Mutating a minibinder against a cysteine dioxygenase family protein

The target is a cysteine dioxygenase family protein from Alcaligenaceae, or possibly one domain of it. Its site combines strands and loops that present charged, polar and hydrophobic residues to a 69-residue minibinder.

Target sequence: MIEIGNEDVETSSLLRGLVERVEAACMGAVASLPAEVGGALIECSAAGSLLRPEHRIGSASSYTRHILHADPKGRFAIVALVWQPGQYTLVHGHYTWCAYCVVQGSLQEEQYAYDRVTQQAQLTRTVDRSVGACGYGHGGTEQIHRLGNGGNEPAVSIHIYGVDGERVSTHVNRLVKAA

Starting binder: RLGLANINFKDKSDLLKALDKFPDEEISPEQKKKVKEYKKRLQQVETDDEFQALAQKVRDLAREVDEER

Backbone model:
């Protein structure tokens, strides 16, 4: 007999609901896909926890990825990222559409614009992302940023990428040279 | 002492500079091979995830070297 607690059932149900909404968005218009996924992520995160306790465990060395769901058809993956204080990405764009939402703590997002002449990214804005804050984009040069935890407490975000689950670590966060 | 075990590297150039700080005369042949391997892998890094994985290997190696001294 498998024993499942009430929080586990609720978390599983919320994640399944999110998966269904992302599946539906993938069948719709490409132009609206990242925004629809971002909206679904915000709404589902606000309704309760999408994460089990083990998905909030990080590492002292770098931010940590936990796969929550990989689409059997390879259209998207849902991933939790855990950021200890001081853990940041490099400046990167994305090979594919993506969306993310902060669900614990806060993140700092440095946003960049791509200069095709110099082939470098220029910092344009820094945004503090508290719980419920979301970012999304179509990929390419549309969403170039550096994310990190500039605070003193752990942070957790949920990311949805338009890739097969086996490609999350290799086909999403393309490094971009910054000025 | 290298002092690299907890450093957040800002870009590829920063990580390459850290790799160049390993003291060839004071580390083992195995450690020298790792430094050369990591420099070669750094040239091939295209994603943040690849960079972070390599950066961690460099931090681990630096910790190993610092603890042996």
């Amino acid at each position: 007999m498998i024993e499942i607690g009430n929080e586990d059932v609720e978390t599983s149900s919320l994640l399944r609901g999110l998966v269904e909404r992302v599946e539906a968005a993938c069948m719709g218009a490409v132009a609206s896909l990242p925004a629809e996924v971002g909206g679904a992520l915000i709404e589902c995160s606000a309704a309760g926890s999408l994460l089990r306790p083990e998905h909030r465990i990080g590492s002292a060395s770098s931010y940590t990825r936990h796969i929550l769901h990989a689409d059997p058809k390879g259209r998207f993956a849902i991933v939790a990222l855990v950021w200890q204080p001081g853990q940041y990405t490099l400046v990167h764009g994305h090979y594919t559409w993506c969306a993310y939402c902060v669900v614990q703590g806060s993140l700092q997002e440095e946003q960049y614009a791509y200069d095709r002449v110099t082939q470098q990214a220029q910092l344009t804005r820094t945004v503090d992302r508290s719980v419920g804050a979301c970012g999304y984009g179509h990929g390419g040069t549309e969403q170039i940023h550096r994310l990190g935890n500039g605070g003193n407490e752990p942070a957790v975000s949920i990311h949805i990428y338009g890739v097969d689950g086996e490609r999350v670590s290799t086909h999403v966060n393309r490094l971009v040279k910054a000025a | 002492r290298l002092g690299l075990a907890n450093i957040n590297f800002k870009d590829k150039s920063d990580l390459l500079k850290a790799l160049d700080k390993f003291p060839d005369e004071e580390i083992s042949p195995e450690q020298k091979k790792k430094v050369k391997e990591y420099k070669k892998r750094l040239q091939q890094v295209e994603t943040d995830d690849e960079f972070q994985a390599l950066a961690q290997k460099v931090r681990d190696l630096a910790r190993e070297v610092d603890e042996e001294r």

All structures and binding outcomes here are computed, not measured. Each variant is made from the current lead, the best binder so far, and compared with it.

1. Glu46Arg has essentially no effect on predicted binding. The binder's loop glutamate makes a backbone-to-backbone hydrogen bond with target Leu175, whereas arginine only grazes that residue. The contacts do not explain why losing the bond costs so little. The starting design remains the lead.

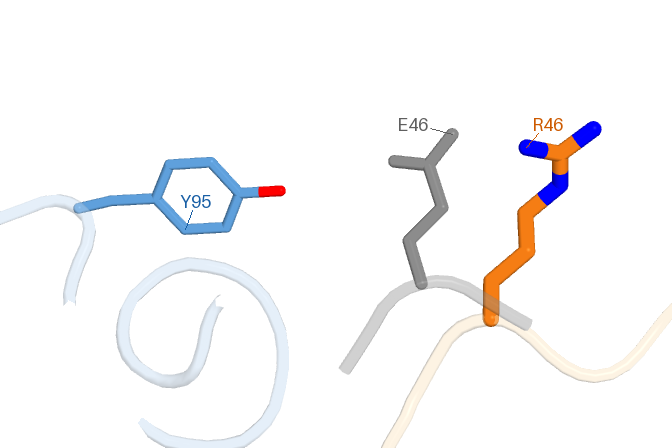
Glu46Arg near target Tyr95, with the old side chain gray, the new one orange and the target blue. Dashes in these pictures mark polar contacts in a single prediction; some don't hold up in repeat predictions, and the text doesn't count them.

2. The predicted affinity conferred by Lys12Leu with Arg59His trails that of the current lead. Binder Lys12 lightly touches target Leu175, and binder Arg59 hydrogen-bonds to the backbone of target Ser61. The variant cannot be placed reliably. Histidine may be too short for that bond, but either mutation could be responsible, and both are dropped.

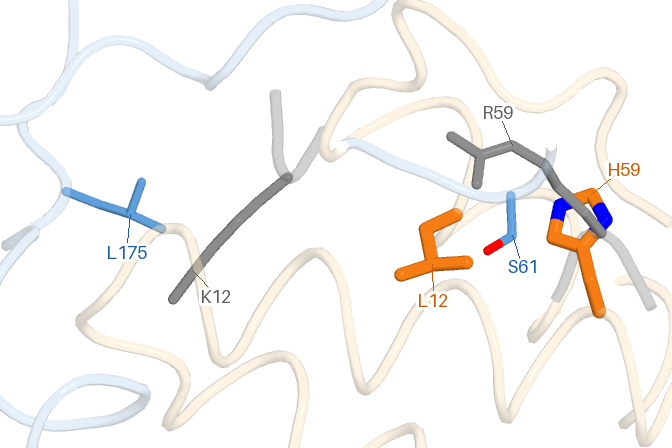
Arg59His and Lys12Leu with target Ser61 and Leu175.

3. Asp48Glu with Asp49Tyr leaves a far weaker predicted binder. In the lead's third helix, Asp48 hydrogen-bonds to target Tyr63 and the backbones of Leu90 and Asn173, while binder Asp49 forms a salt bridge with target Arg65. Lengthening one acid and removing the other plausibly disrupts this network. No dependable binding geometry emerges, and neither mutation is kept.

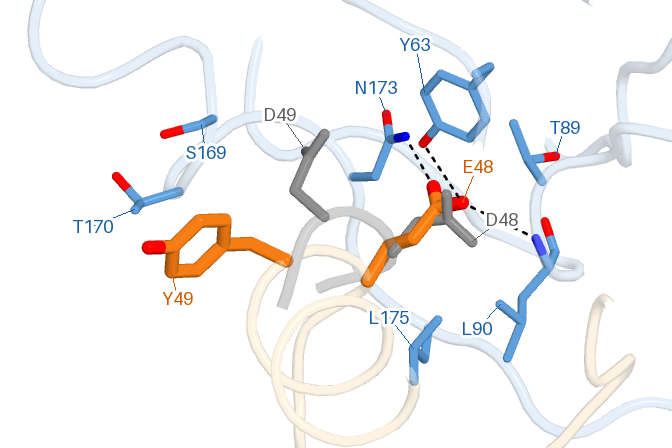
Asp48Glu and Asp49Tyr with target Tyr63, Leu90, Ser169 and Asn173.

4. For Lys10Tyr, predicted affinity is higher than the current lead's. The binder's loop lysine only brushes target Leu90, but tyrosine rests against target Arg146. An aromatic ring probably suits that positive neighbor better than another positive charge does. Binder Asp48 also gains packing against target Tyr63, although binder Gln56 and Arg59 lose their hydrogen bonds to target Ser61. This variant becomes the lead.

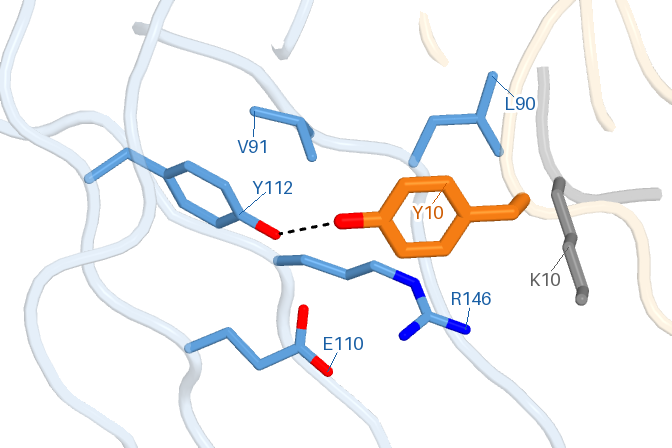
Lys10Tyr with target Leu90, Val91 and Arg146.

5. With Phe9His and Phe51Leu, the modelled interaction suffers greatly. Both binder phenylalanines meet target Leu90, Phe9 marginally and Phe51 closely. The variant has no trustworthy placement, perhaps because it offers that leucine less hydrophobic cover. The two effects cannot be separated, and the lead stands.

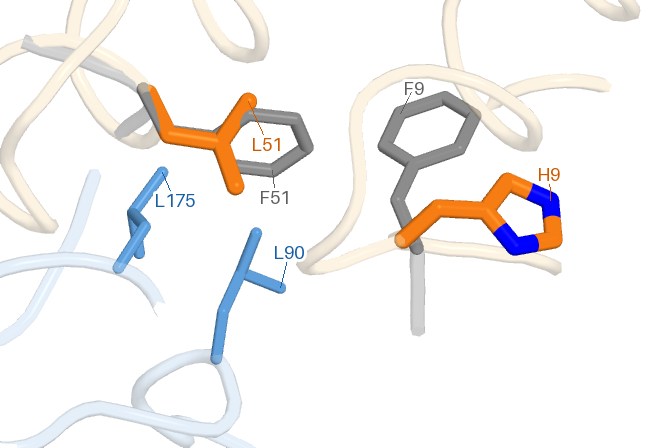
Phe9His and Phe51Leu, overlaid on the earlier design's pose, with target Leu90 and Leu175.

6. The Asp49Met variant is predicted to bind far more weakly than the current lead. The binder's aspartate pairs with target Arg65 and lies against target Ser169. Neutral methionine cannot form the salt bridge, which likely explains why no convincing complex appears. Aspartate stays.

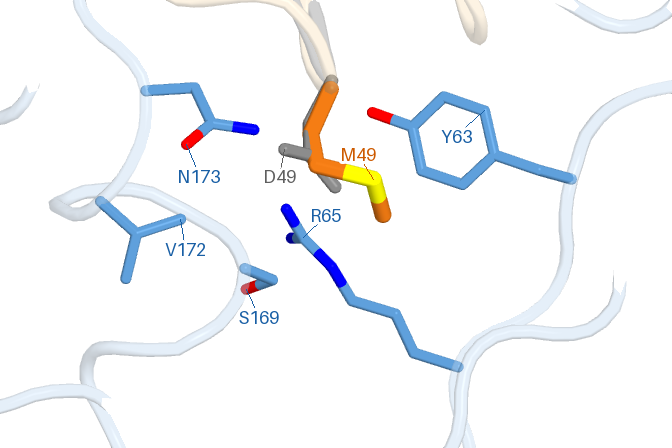
Asp49Met with target Arg65, Ser169 and Asn173.

7. The computed effect of Asp11Ile on binding is strongly unfavorable. The binder's loop aspartate makes only glancing contact with target Leu90, and the variant's position is uncertain, so contacts do not explain the loss. A branched, hydrophobic side chain may alter the loop's shape. The mutation is discarded.

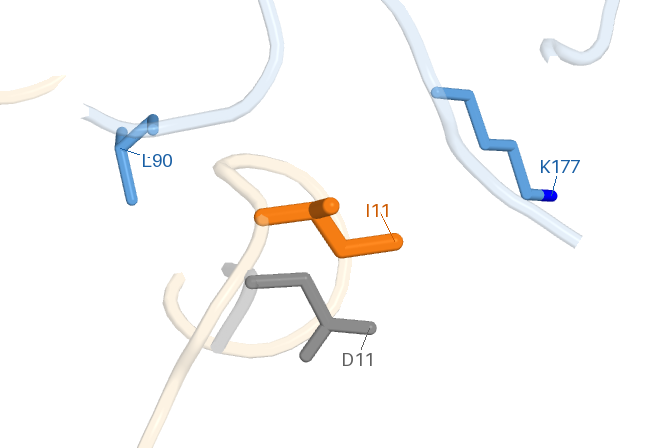
Asp11Ile with target Leu90 and Lys177.

8. Together, Asn8Tyr, Tyr10Trp, Asp48Thr and Asp49Val confer a predicted affinity far below the current lead's. In the lead, Asn8 skims target Gly86, binder Tyr10 leans on target Arg146, and the aspartates supply hydrogen bonds and a salt bridge. The variant lacks a reliable pose. Removing both acids is a plausible cause, though the bulkier loop residues may contribute. None is kept.

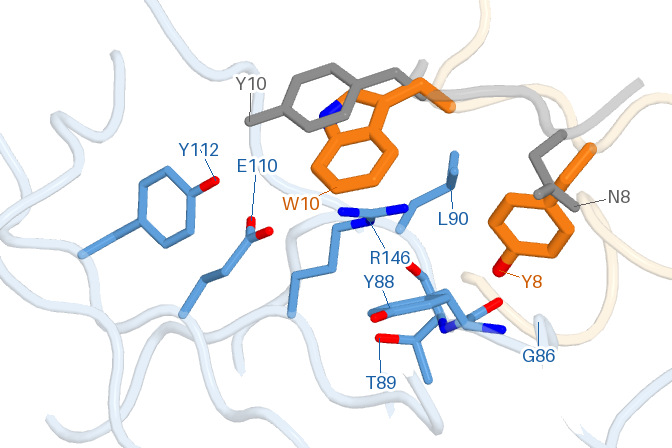
Tyr10Trp and Asn8Tyr, overlaid on the earlier design's pose, with target Gly86 and Arg146.

9. Gly3Asn with Phe9Leu makes a stronger predicted binder. Binder position 3 has no lasting target contact before or after. Position 9 trades a faint touch on target Leu90 for a hydrogen bond from its own backbone to target Arg146. Binder Tyr10 gains a backbone-to-backbone bond with target Val91, and binder Asp11 gains a salt bridge to target Lys177 and a hydrogen bond to the backbone of target Ala178. The loop seems to settle more closely, though neither mutation can be credited alone. Both enter the lead.

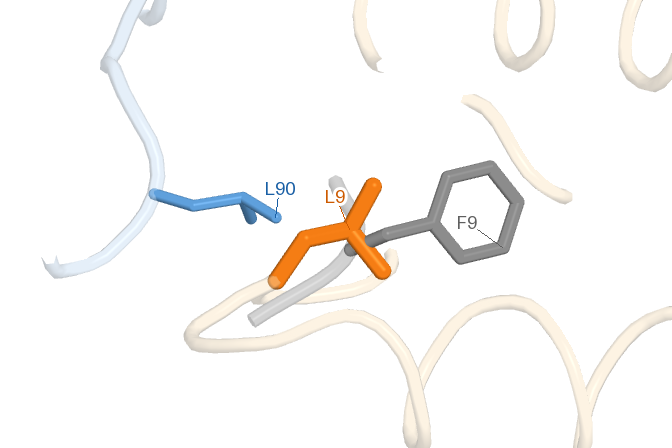
Phe9Leu beside target Leu90.

10. For Asp48Glu alone, predicted affinity is far lower than the current lead's. Glutamate still contacts target Tyr63 and Thr89 and bonds to the Leu90 backbone. However, the hydrogen bond to Tyr63 disappears, and a different hydrogen bond replaces the backbone pairing with target Asn173. Binder Gln52 also loses its packing against target Tyr63. Since the charge is unchanged, the extra methylene probably spoils a close fit. Aspartate is retained.

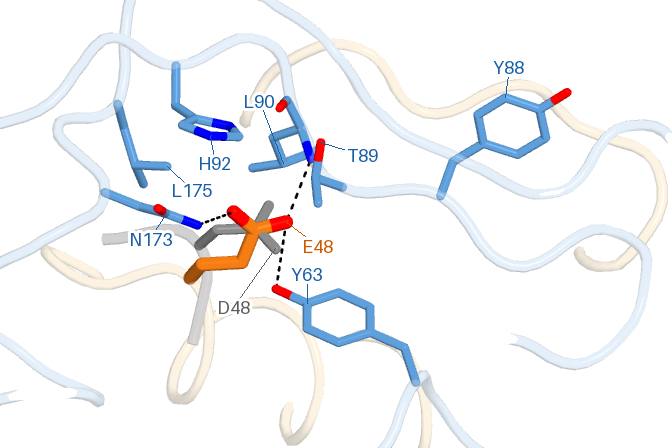
Asp48Glu with target Tyr63, Thr89, Leu90 and Asn173.

11. With Lys34Arg and Glu46Arg, the modelled interaction benefits. Binder position 34, in the second helix, makes no persistent target contact, and position 46 keeps its backbone bond with target Leu175. Neighboring binder Thr47 leaves target Tyr95 to lie against Thr170 and Asn173 and hydrogen-bond to the Ser169 backbone. That shift may explain the gain. Glu46Arg alone is neutral in the starting design, but the background differs here, so credit remains unassigned. Both are carried forward.

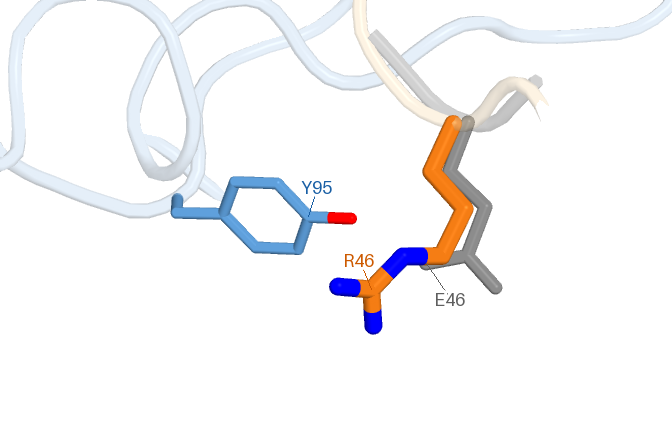
Glu46Arg beside target Tyr95.

12. The Gln56Val variant is expected to bind far more weakly than the current lead. The binder's glutamine sits against target Ser61, while the valine variant finds no reliable placement. Losing that modest contact hardly explains so large a drop. The lead is unchanged.

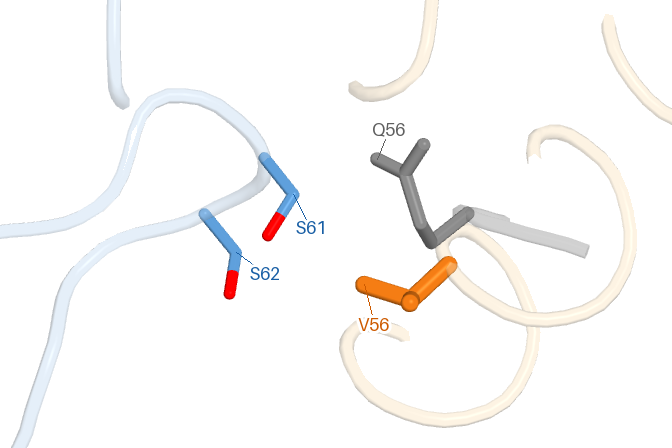
Gln56Val with target Ser61 and Ser62.

13. The combined effect of Asp48Glu, Glu50His, Gln56Pro and Arg59Met on predicted binding is strongly unfavorable. In the lead, Glu50 only skirts target Ser169 and Thr170, while binder Gln56 contacts target Ser61 and binder Arg59 again bonds to its backbone. The variant's contacts are uncertain. Asp48Glu is damaging by itself in an earlier lead, and proline may also distort the third helix. All four are dropped.

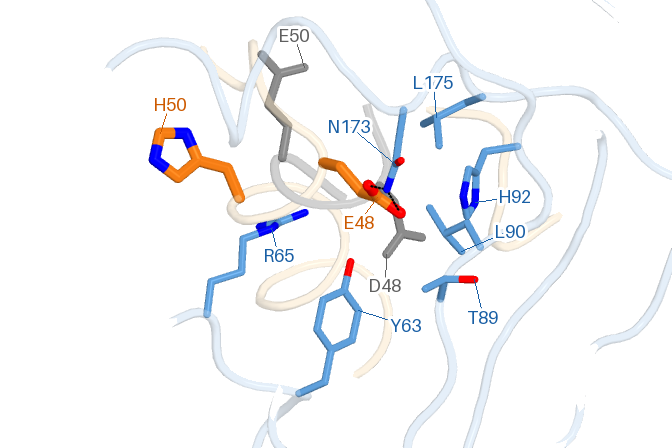
Asp48Glu and Glu50His with target Tyr63, Arg65, Leu90 and Asn173.

14. The predicted affinity conferred by Asp20Asn, Glu37Val, Ala53Glu and Gln56Val exceeds the current lead's. The first three sit in the binder's first, second and third helices, without sustained target contact before or after. Val56 rests on target Ser61, as glutamine does. Binder Asp49 gains packing against target Arg65, while binder Asp48 loses packing against target Tyr63. Because Gln56Val alone fares badly in the same lead, its effect evidently depends on its companions, in a way the contacts do not explain. All four are adopted.

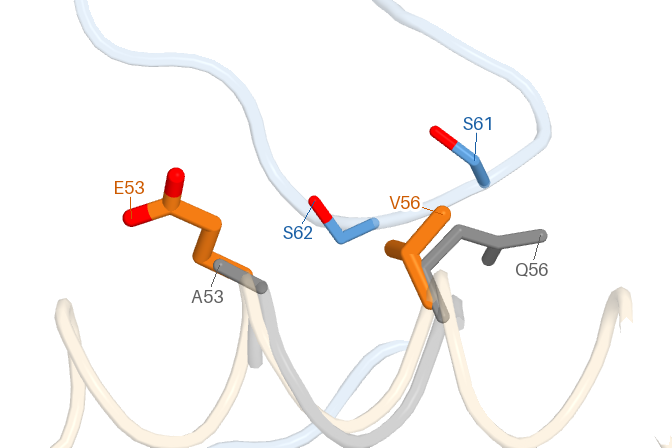
Gln56Val and Ala53Glu with target Ser61 and Ser62.

15. Phe51Tyr leaves a much weaker predicted binder. Either ring, projecting from the binder's third helix, lies against target Leu90, so the contacts reveal no cause. The added hydroxyl may be costly to bury beside a hydrophobic side chain. Phenylalanine stays.

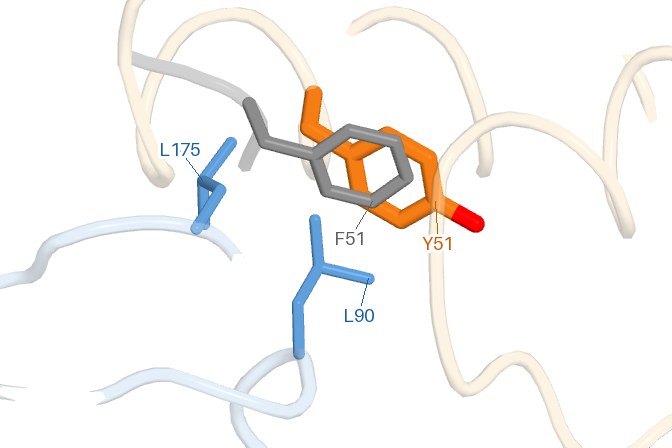
Phe51Tyr with target Leu90 and Leu175.

16. For Gln52Asp with Arg59Phe, predicted affinity is lower than the current lead's. Binder Gln52 lies against target Tyr63 and hydrogen-bonds to the Tyr88 backbone, while binder Arg59 bonds to the target's Ser61 backbone. The variant docks differently: its aspartate contacts target Tyr95 and forms a salt bridge with Arg174, and its phenylalanine meets target Tyr95, Thr170 and His171. These contacts apparently do not make up for the original arrangement, and the lead stands.

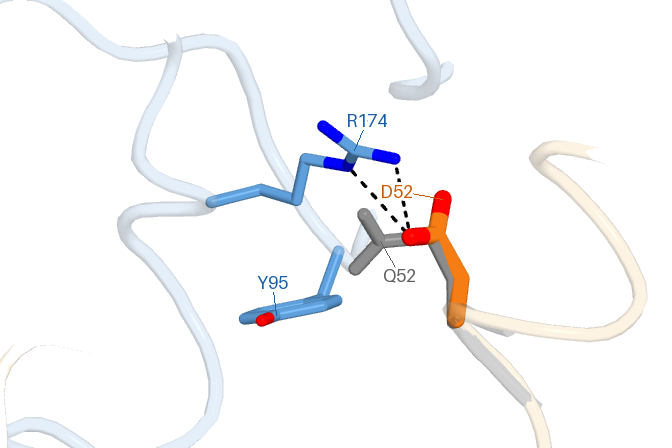
Gln52Asp with target Tyr95 and Arg174, the old binder overlaid on the new pose.

17. With Asp11Ile, Lys12Ile, Thr47Met and Asp48Tyr, the modelled interaction suffers severely. All four binder positions engage the target in the lead, and the variant cannot be positioned with confidence. Losing Asp11's salt bridge to target Lys177 and forcing a ring into Asp48's close polar surroundings are likely causes, though neither is isolated here. None is kept.

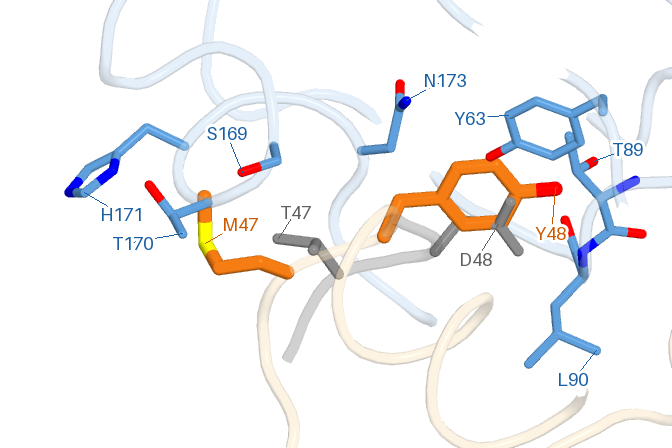
Asp48Tyr and Thr47Met, overlaid on the earlier design's pose, with target Tyr63, Thr170 and Asn173.

The best design overall is variant 14, which has a confidently modelled interface and is predicted to bind far better than the starting binder. It carries Gly3Asn, Phe9Leu, Lys10Tyr, Asp20Asn, Lys34Arg, Glu37Val, Glu46Arg, Ala53Glu and Gln56Val.

Final binder: RLNLANINLYDKSDLLKALNKFPDEEISPEQKKRVKVYKKRLQQVRTDDEFQELAVKVRDLAREVDEER

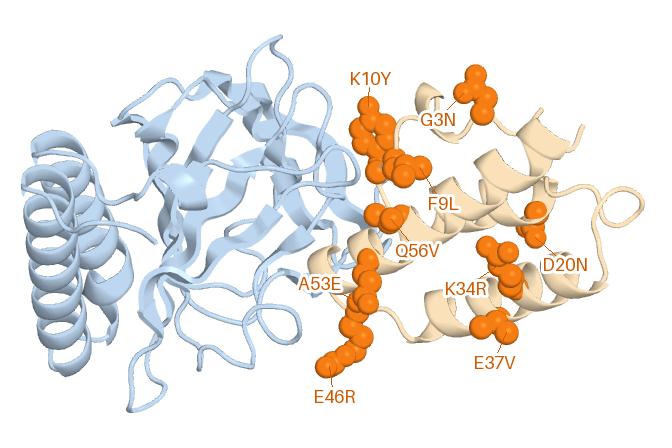
The final complex, with the target pale blue, the binder pale orange and side chains that differ from the start as orange spheres.

The predictions favor a binder whose third helix presents two short acids: Asp48 for hydrogen bonds to target Tyr63, Leu90 and Asn173, and Asp49 for the charge of target Arg65. Beside them, they favor a nonpolar phenylalanine at binder position 51 against target Leu90. Long hydrogen-bond donors at binder positions 52 and 59 appear to suit the target backbone at Tyr88 and Ser61, though neither position is tested alone.

In the binder's early loop, the favored combination is leucine at 9, an aromatic tyrosine at 10 against target Arg146, and aspartate at 11 for target Lys177. Binder positions 46 and 47 add hydrogen bonds to the target backbone at Leu175 and Ser169.

The predictions argue against lengthening binder Asp48, replacing Asp49 or Asp11 with a hydrophobic residue, or adding a hydroxyl to Phe51. They favor valine at 56 only together with its accompanying mutations, so residues that make no direct contact also deserve attention.